# Mutating a minibinder against threonylcarbamoyl-AMP synthase

The target is threonylcarbamoyl-AMP synthase from Betaproteobacteria.

Target sequence: MRSNLHRWLNQGGLIAYATESCFGLGCDPRNAKAIQKLLQLKQRDAAKGLILIGHNAKQLAPFIAPLTPQLSHKMRQAWPAAHTWLVPASPRCPPALTGGRNTIAVRVPALQSTRNLCQLAGMALISTSANISGQKSIKTYIACVRQFSGKVRVIHGKIGHWRRPSRIQDLLTNQIIRK

Starting binder sequence: DEELDELLRRFRRLARRLPDDPYVQEMLAYLEAKYREIREDGSGDVAEVVRYARHYIAFARRILRRARRR

In silico complex, binder last:
Amino acid sequence: MRSNLHRWLNQGGLIAYATESCFGLGCDPRNAKAIQKLLQLKQRDAAKGLILIGHNAKQLAPFIAPLTPQLSHKMRQAWPAAHTWLVPASPRCPPALTGGRNTIAVRVPALQSTRNLCQLAGMALISTSANISGQKSIKTYIACVRQFSGKVRVIHGKIGHWRRPSRIQDLLTNQIIRK
Amino acid sequence: DEELDELLRRFRRLARRLPDDPYVQEMLAYLEAKYREIREDGSGDVAEVVRYARHYIAFARRILRRARRR
């Protein structure tokens, strides 16, 4: 059974929702027009790329190039967590998702309510902080409504207890991009 | 299998052009190990390894195309 949320996203709708440390903006990662709306709303350079989140690794799989079995196991063992892996991107990833790079940032988030949202959506979701680029992160539902009411569906919820965004690390090299 | 032999030769050529790309080198190591298993033990899923090889070739080609642009 498809949810109301699923239909909204499939039609190119934007959402704002709670994550580990702040509210995020998201949309259907396969919908190029939705991604462009999200980037414009946030005033974000497409070259910076975006994070993709999912309920589980299976939701993320279409966006990831086939990993060796050892790397696939390593990736899955870290999750759920406030830990984002950089992995080789599938050719199905739109350029805005990868920022033109050959890798994509992916996470199964530590916050259960965020994983539940991905499950209800029936799809992986784009995730980026909800603030306008250069402004402070947004940490409450009410602040998100004030900022984005009208064209963004703001999902009720509370952020998690993490003070900082997720760690970002390259899956193969172990290079830490963001502590 | 002649298809696997050709795909592996093709990927080796691409990987030589990308000696410092850690994912390409990891893909090469995986394919070489699987090729040895198939040839030496007669074991392994040849169709699966062919599928990986095709994906890995496409990945390496994308990297090389980007390098030529800028």

The effect of each mutation is inferred from structure prediction, so structures and outcomes alike are computed, not measured.

## Design 1: I63L

By the model's reckoning, the I63L variant is a stronger binder than the starting design. In the binder's third helix, I63 rests against target N102, whereas L63 only grazes target P91.

The interface also changes elsewhere. Binder M27, Y52 and F59 gain contacts with target P66, P69 and A65, respectively. Binder Y23 gives up hydrogen bonds to target D170 and the L86 backbone, and binder P22 leaves target T173. The benefit may therefore come from how the whole binder settles. I63L is carried forward into the reference, the best design so far, on which each new design is built.

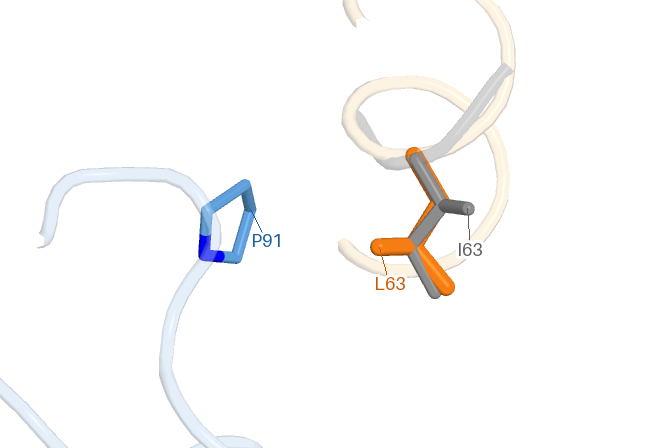
I63L near target P91, with the old binder laid onto the new pose, the old side chain in gray, the new one in orange and target residues in blue. Only one of the repeated predictions is pictured each time, with dashes for its possible hydrogen bonds; the discussion ignores those that don't recur across predictions.

## Design 2: Y23R

Computationally, the binder carrying Y23R compares very unfavorably with the reference. Y23, in the binder's second helix, lies against target L71, P88 and L172. With arginine, the model finds no reliable binding arrangement. A charged group is probably a poor match for this nonpolar patch, and Y23 stays.

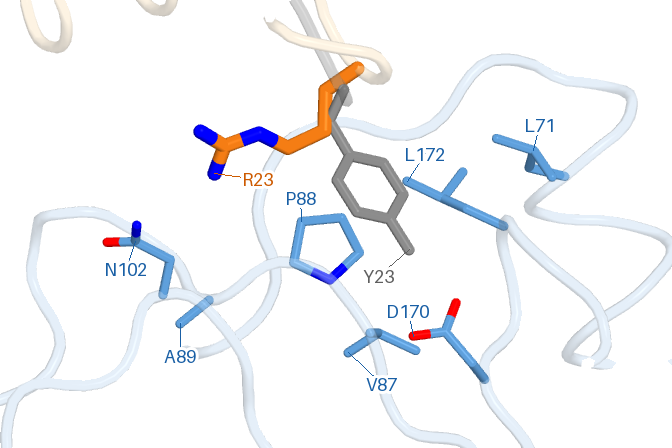
Y23R with target L71, P88, L172 and nearby residues.

## Design 3: M27A and R66M

Predicted affinity after M27A and R66M is reduced. In the second helix, binder M27 contacts target P66, but the shorter alanine has no consistent partner. In the third, binder R66 lies on target P91, while methionine merely brushes target G100, R101 and N102.

The binder shifts: its Y52 moves from target P69 to P66, and its F59 leaves target A65 and P66. New contacts from binder P22 to target T173 and binder Y23 to target D170 apparently do not compensate. Either mutation could be responsible, and neither is kept.

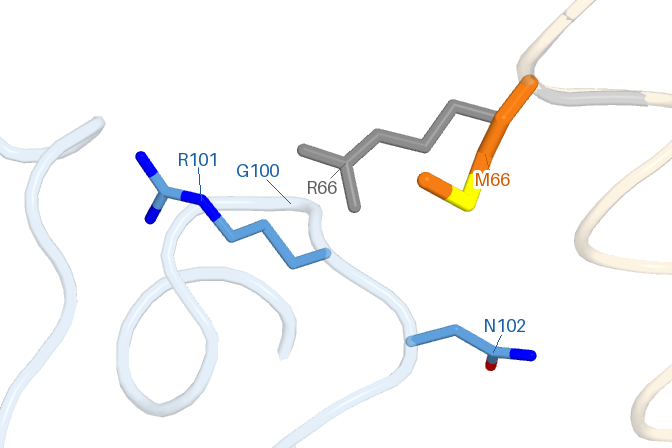
R66M with target G100, R101 and N102, the old binder laid onto the new pose.

## Design 4: M27D

The M27D variant is predicted to engage the target much less strongly than the reference does. Methionine's contact with target P66 gives way to a complex the model cannot place with confidence. Aspartate is short and charged, and like alanine it probably cannot supply the nonpolar reach needed to cover the proline ring. M27 stays.

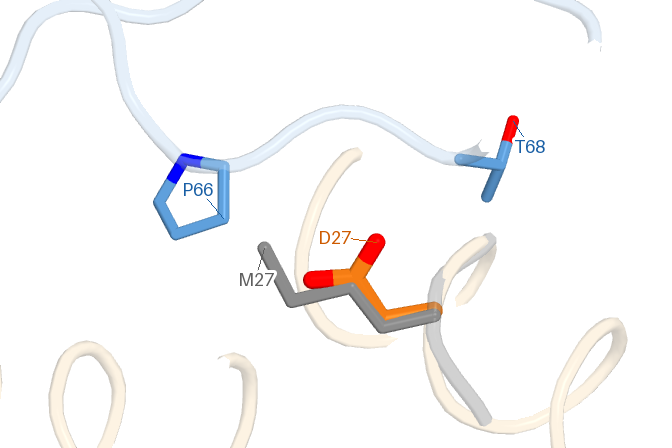
M27D with target P66 and T68, the variant laid onto the earlier design's pose.

## Design 5: Y52L

The Y52L variant is expected to keep the affinity of the reference. Tyrosine and leucine at this position in the binder's third helix both sit against target P69, suggesting that a hydrophobic side chain can serve without an aromatic ring or hydroxyl. With no advantage to the change, the reference retains Y52.

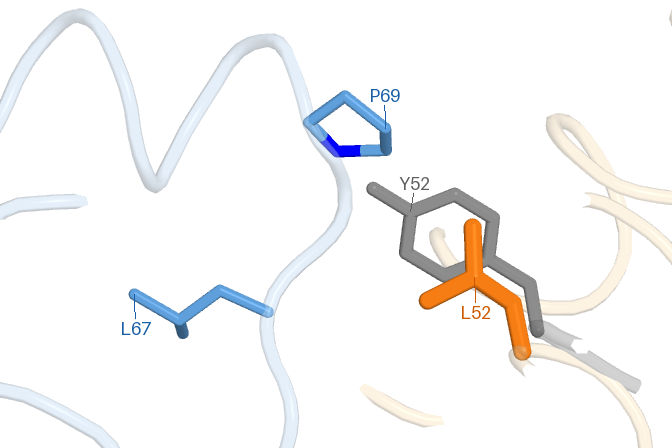
Y52L with target L67 and P69.

## Design 6: E26Q and L63M

Modelled binding strength with E26Q and L63M seems lower than for the reference. In the binder's second helix, Q26 keeps the glutamate's contact with target L172 and adds target L71. Binder M63 trades leucine's light touch on target P91 for packing on target N102, and binder M27 loses target P66.

This resembles the starting design, where position 63 also meets N102 and M27 is off P66. That arrangement may be less favorable, but the two mutations cannot be judged separately. Both are dropped.

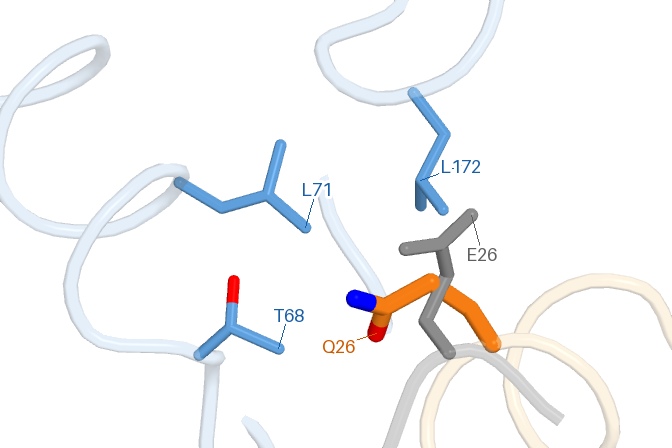
E26Q with target T68, L71 and L172.

## Design 7: H55S and R66M

By the model's reckoning, the variant with H55S and R66M is about as good a binder as the reference. In the third helix, binder H55 only skims target P66, while serine sits more closely against it. Binder position 66 exchanges arginine's packing on target P91 for a marginal contact with target N102.

R66M is tolerated here, which points toward M27A as the trouble in design 3, although H55S could be masking a cost. The reference is unchanged.

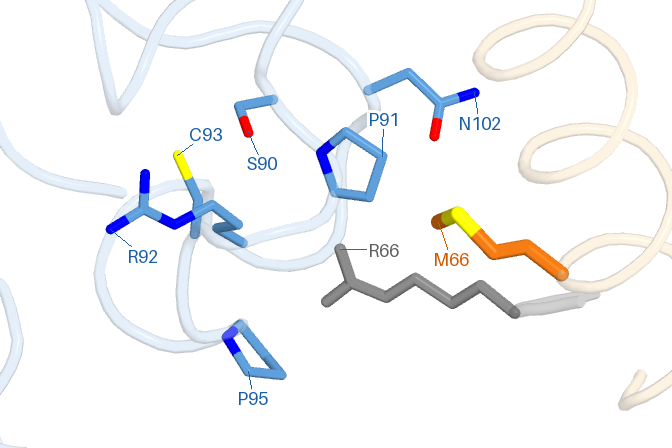
R66M with target P91, R92, N102 and nearby residues.

## Design 8: Y56F

Computationally, the binder carrying Y56F compares favorably with the reference. Y56, in the binder's third helix, packs against target P66 and hydrogen-bonds to the backbone of target L67. Phenylalanine loses that bond, keeps P66 and adds target T68. Binder Y23 also gains contact with target A65 and P66, including a hydrogen bond to the P66 backbone.

A hydrogen bond at an interface must repay the cost of stripping water from its partners. Removing this hydroxyl may avoid that cost and let both rings settle better. Y56F joins the reference.

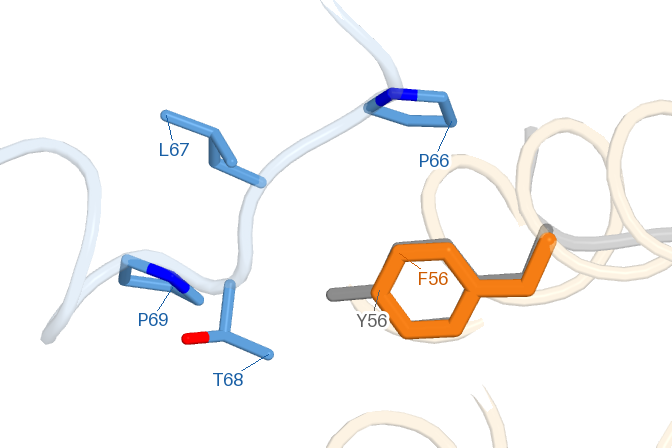
Y56F with target P66, L67, T68 and P69.

## Design 9: R10E and Y23L

Predicted affinity after R10E and Y23L is improved. Position 10, in the binder's first helix, has no persistent target contact as either residue. Binder Y23 touches target A65, P66, L67, L71, P88 and L172 and hydrogen-bonds to the backbones of P66 and T68. Leucine retains only P88.

The lost contacts do not explain the gain. A compact hydrophobic residue may fit more easily, or the charge reversal at position 10 may act indirectly. Neither is tested alone, and both are carried forward.

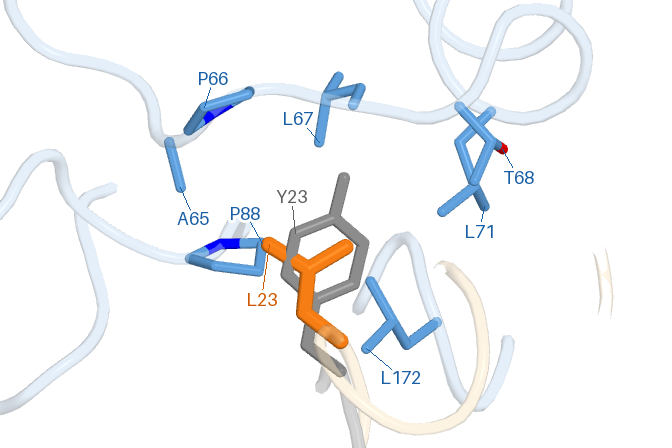
Y23L with target P88 and surrounding residues, including P66, L71 and L172.

## Design 10: L23F

The L23F variant is predicted to engage the target far less strongly than the reference does. Phenylalanine keeps leucine's contact with target P88 and adds target L71, while binder E26 gains target L172.

Again, added contacts are a poor guide. Size alone is an incomplete explanation, since tyrosine is accommodated in earlier designs. Perhaps a ring here needs tyrosine's hydrogen bonds to offset its bulk. L23 stays.

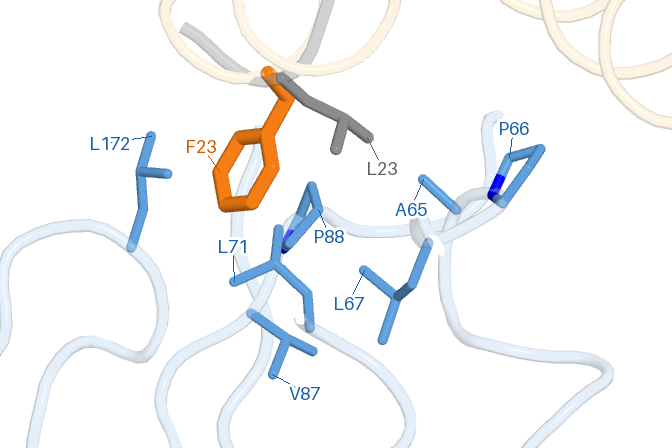
L23F with target L71, P88 and nearby residues.

## Design 11: F59I

The F59I variant is expected to lose much of its affinity. F59, in the binder's third helix, spans target A65, P66 and P91, and with isoleucine the predicted placement becomes unreliable. Flat aromatic rings stack well on prolines, and a shorter, branched side chain probably cannot bridge these two. The mutation is discarded.

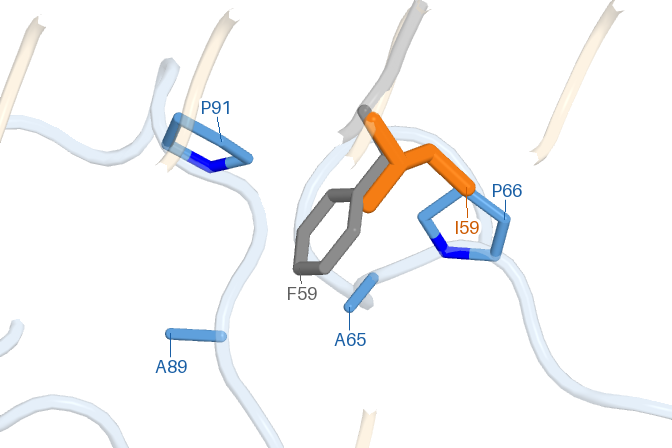
F59I with target A65, P66, A89 and P91, the variant laid onto the earlier design's pose.

## Design 12: Y52K

Modelled binding strength for Y52K seems far lower than for the reference. Lysine still lies against target P69, so the contact alone does not account for the drop. Since tyrosine and leucine both serve, the likely problem is lysine's positive charge or its slimmer, more flexible chain. Y52 stays.

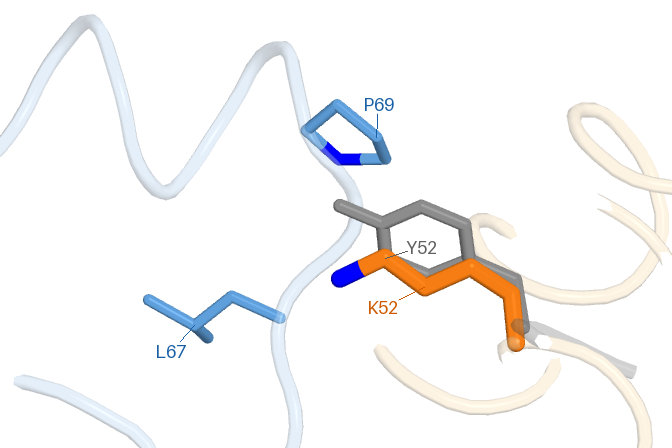
Y52K with target L67 and P69.

## Design 13: Y30S

By the model's reckoning, the Y30S variant is a much weaker binder than the reference. Y30, in the binder's second helix, covers target T68 and P69. With serine, no dependable complex emerges. Serine keeps a hydroxyl but lacks the ring's reach and surface, which probably provide the hold here. Y30 is retained.

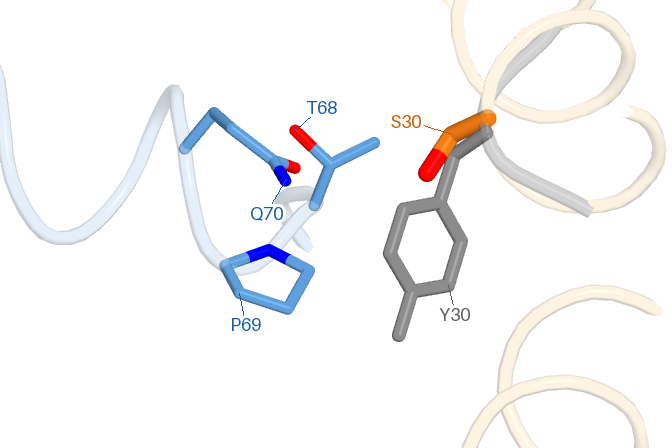
Y30S with target T68, P69 and Q70, the variant laid onto the earlier design's pose.

## Design 14: F59Y

Computationally, the binder carrying F59Y compares favorably with the reference. Tyrosine contacts the same target residues as phenylalanine: A65, P66 and P91. It preserves the ring that isoleucine lacks, but no new hydrogen bond appears, so the contacts leave the gain unexplained. F59Y enters the reference.

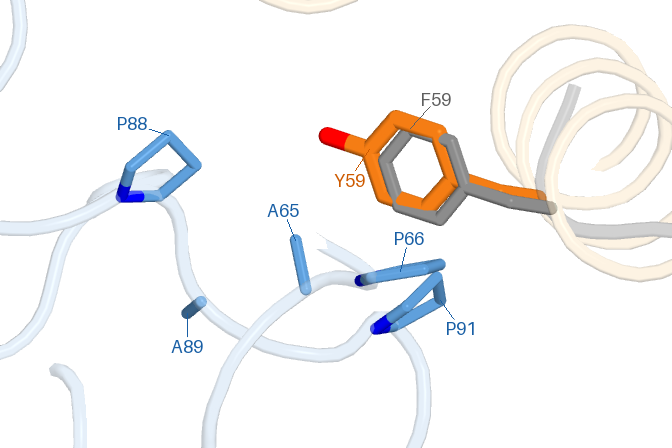
F59Y with target A65, P66, P88, A89 and P91.

## Design 15: Y30H and Y59I

Predicted affinity after Y30H and Y59I is sharply reduced. In the reference, binder Y30 covers target T68 and P69, and binder Y59 spans target A65, P66 and P91. The model cannot confidently position the double mutant. Isoleucine at 59 is damaging by itself in design 11 and could suffice here, so the effect of the smaller, more polar histidine remains unknown. Neither mutation is kept.

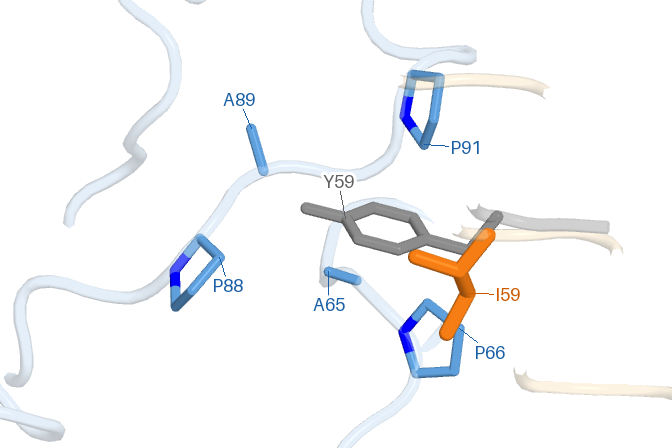
Y59I with target A65, P66, P88, A89 and P91, the variant laid onto the earlier design's pose.

## What the predictions favor

The best binder is design 14, carrying R10E, Y23L, Y56F, F59Y and I63L. It is predicted to bind far better than the starting design, with a confidently modelled interface.

Its sequence: DEELDELLREFRRLARRLPDDPLVQEMLAYLEAKYREIREDGSGDVAEVVRYARHFIAYARRLLRRARRR

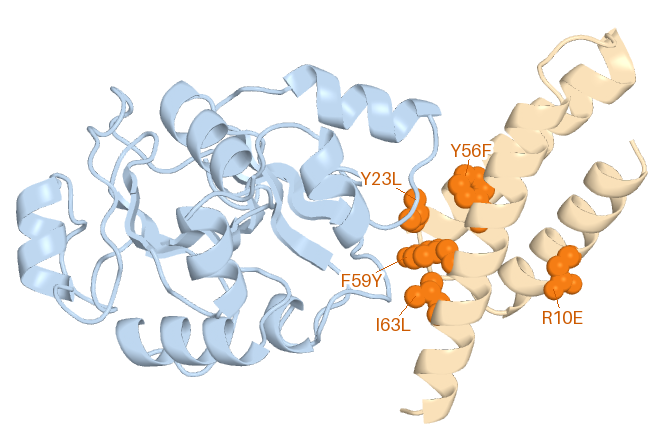
The whole final complex, with the target in pale blue, the binder in pale orange and side chains that differ from the start as orange spheres.

The predictions favor uncharged, largely hydrophobic side chains on the binder's second and third helices, covering target P66, P69, P88 and P91. Binder position 59 needs an aromatic ring across target A65, P66 and P91, preferably tyrosine. At 56, against target P66, L67 and T68, phenylalanine is preferred to tyrosine. Binder Y30 covers target T68 and P69, M27 reaches target P66, and either tyrosine or leucine at 52 suits target P69.

Leucine at binder position 23, against target L67 and P88, belongs to the best combination, though its benefit is not separated from R10E. Leucine at 63 appears to help indirectly. At the edges, binder P22 and E26 meet target L172 and L71, while binder R62 rests on target P91, close to the like charge of target R92.

The predictions argue against the charged residues tried at binder positions 23, 27 and 52, phenylalanine at 23, serine at 30 and isoleucine at 59. On this surface, they favor a well-fitting nonpolar shape over simply adding contacts or hydrogen bonds.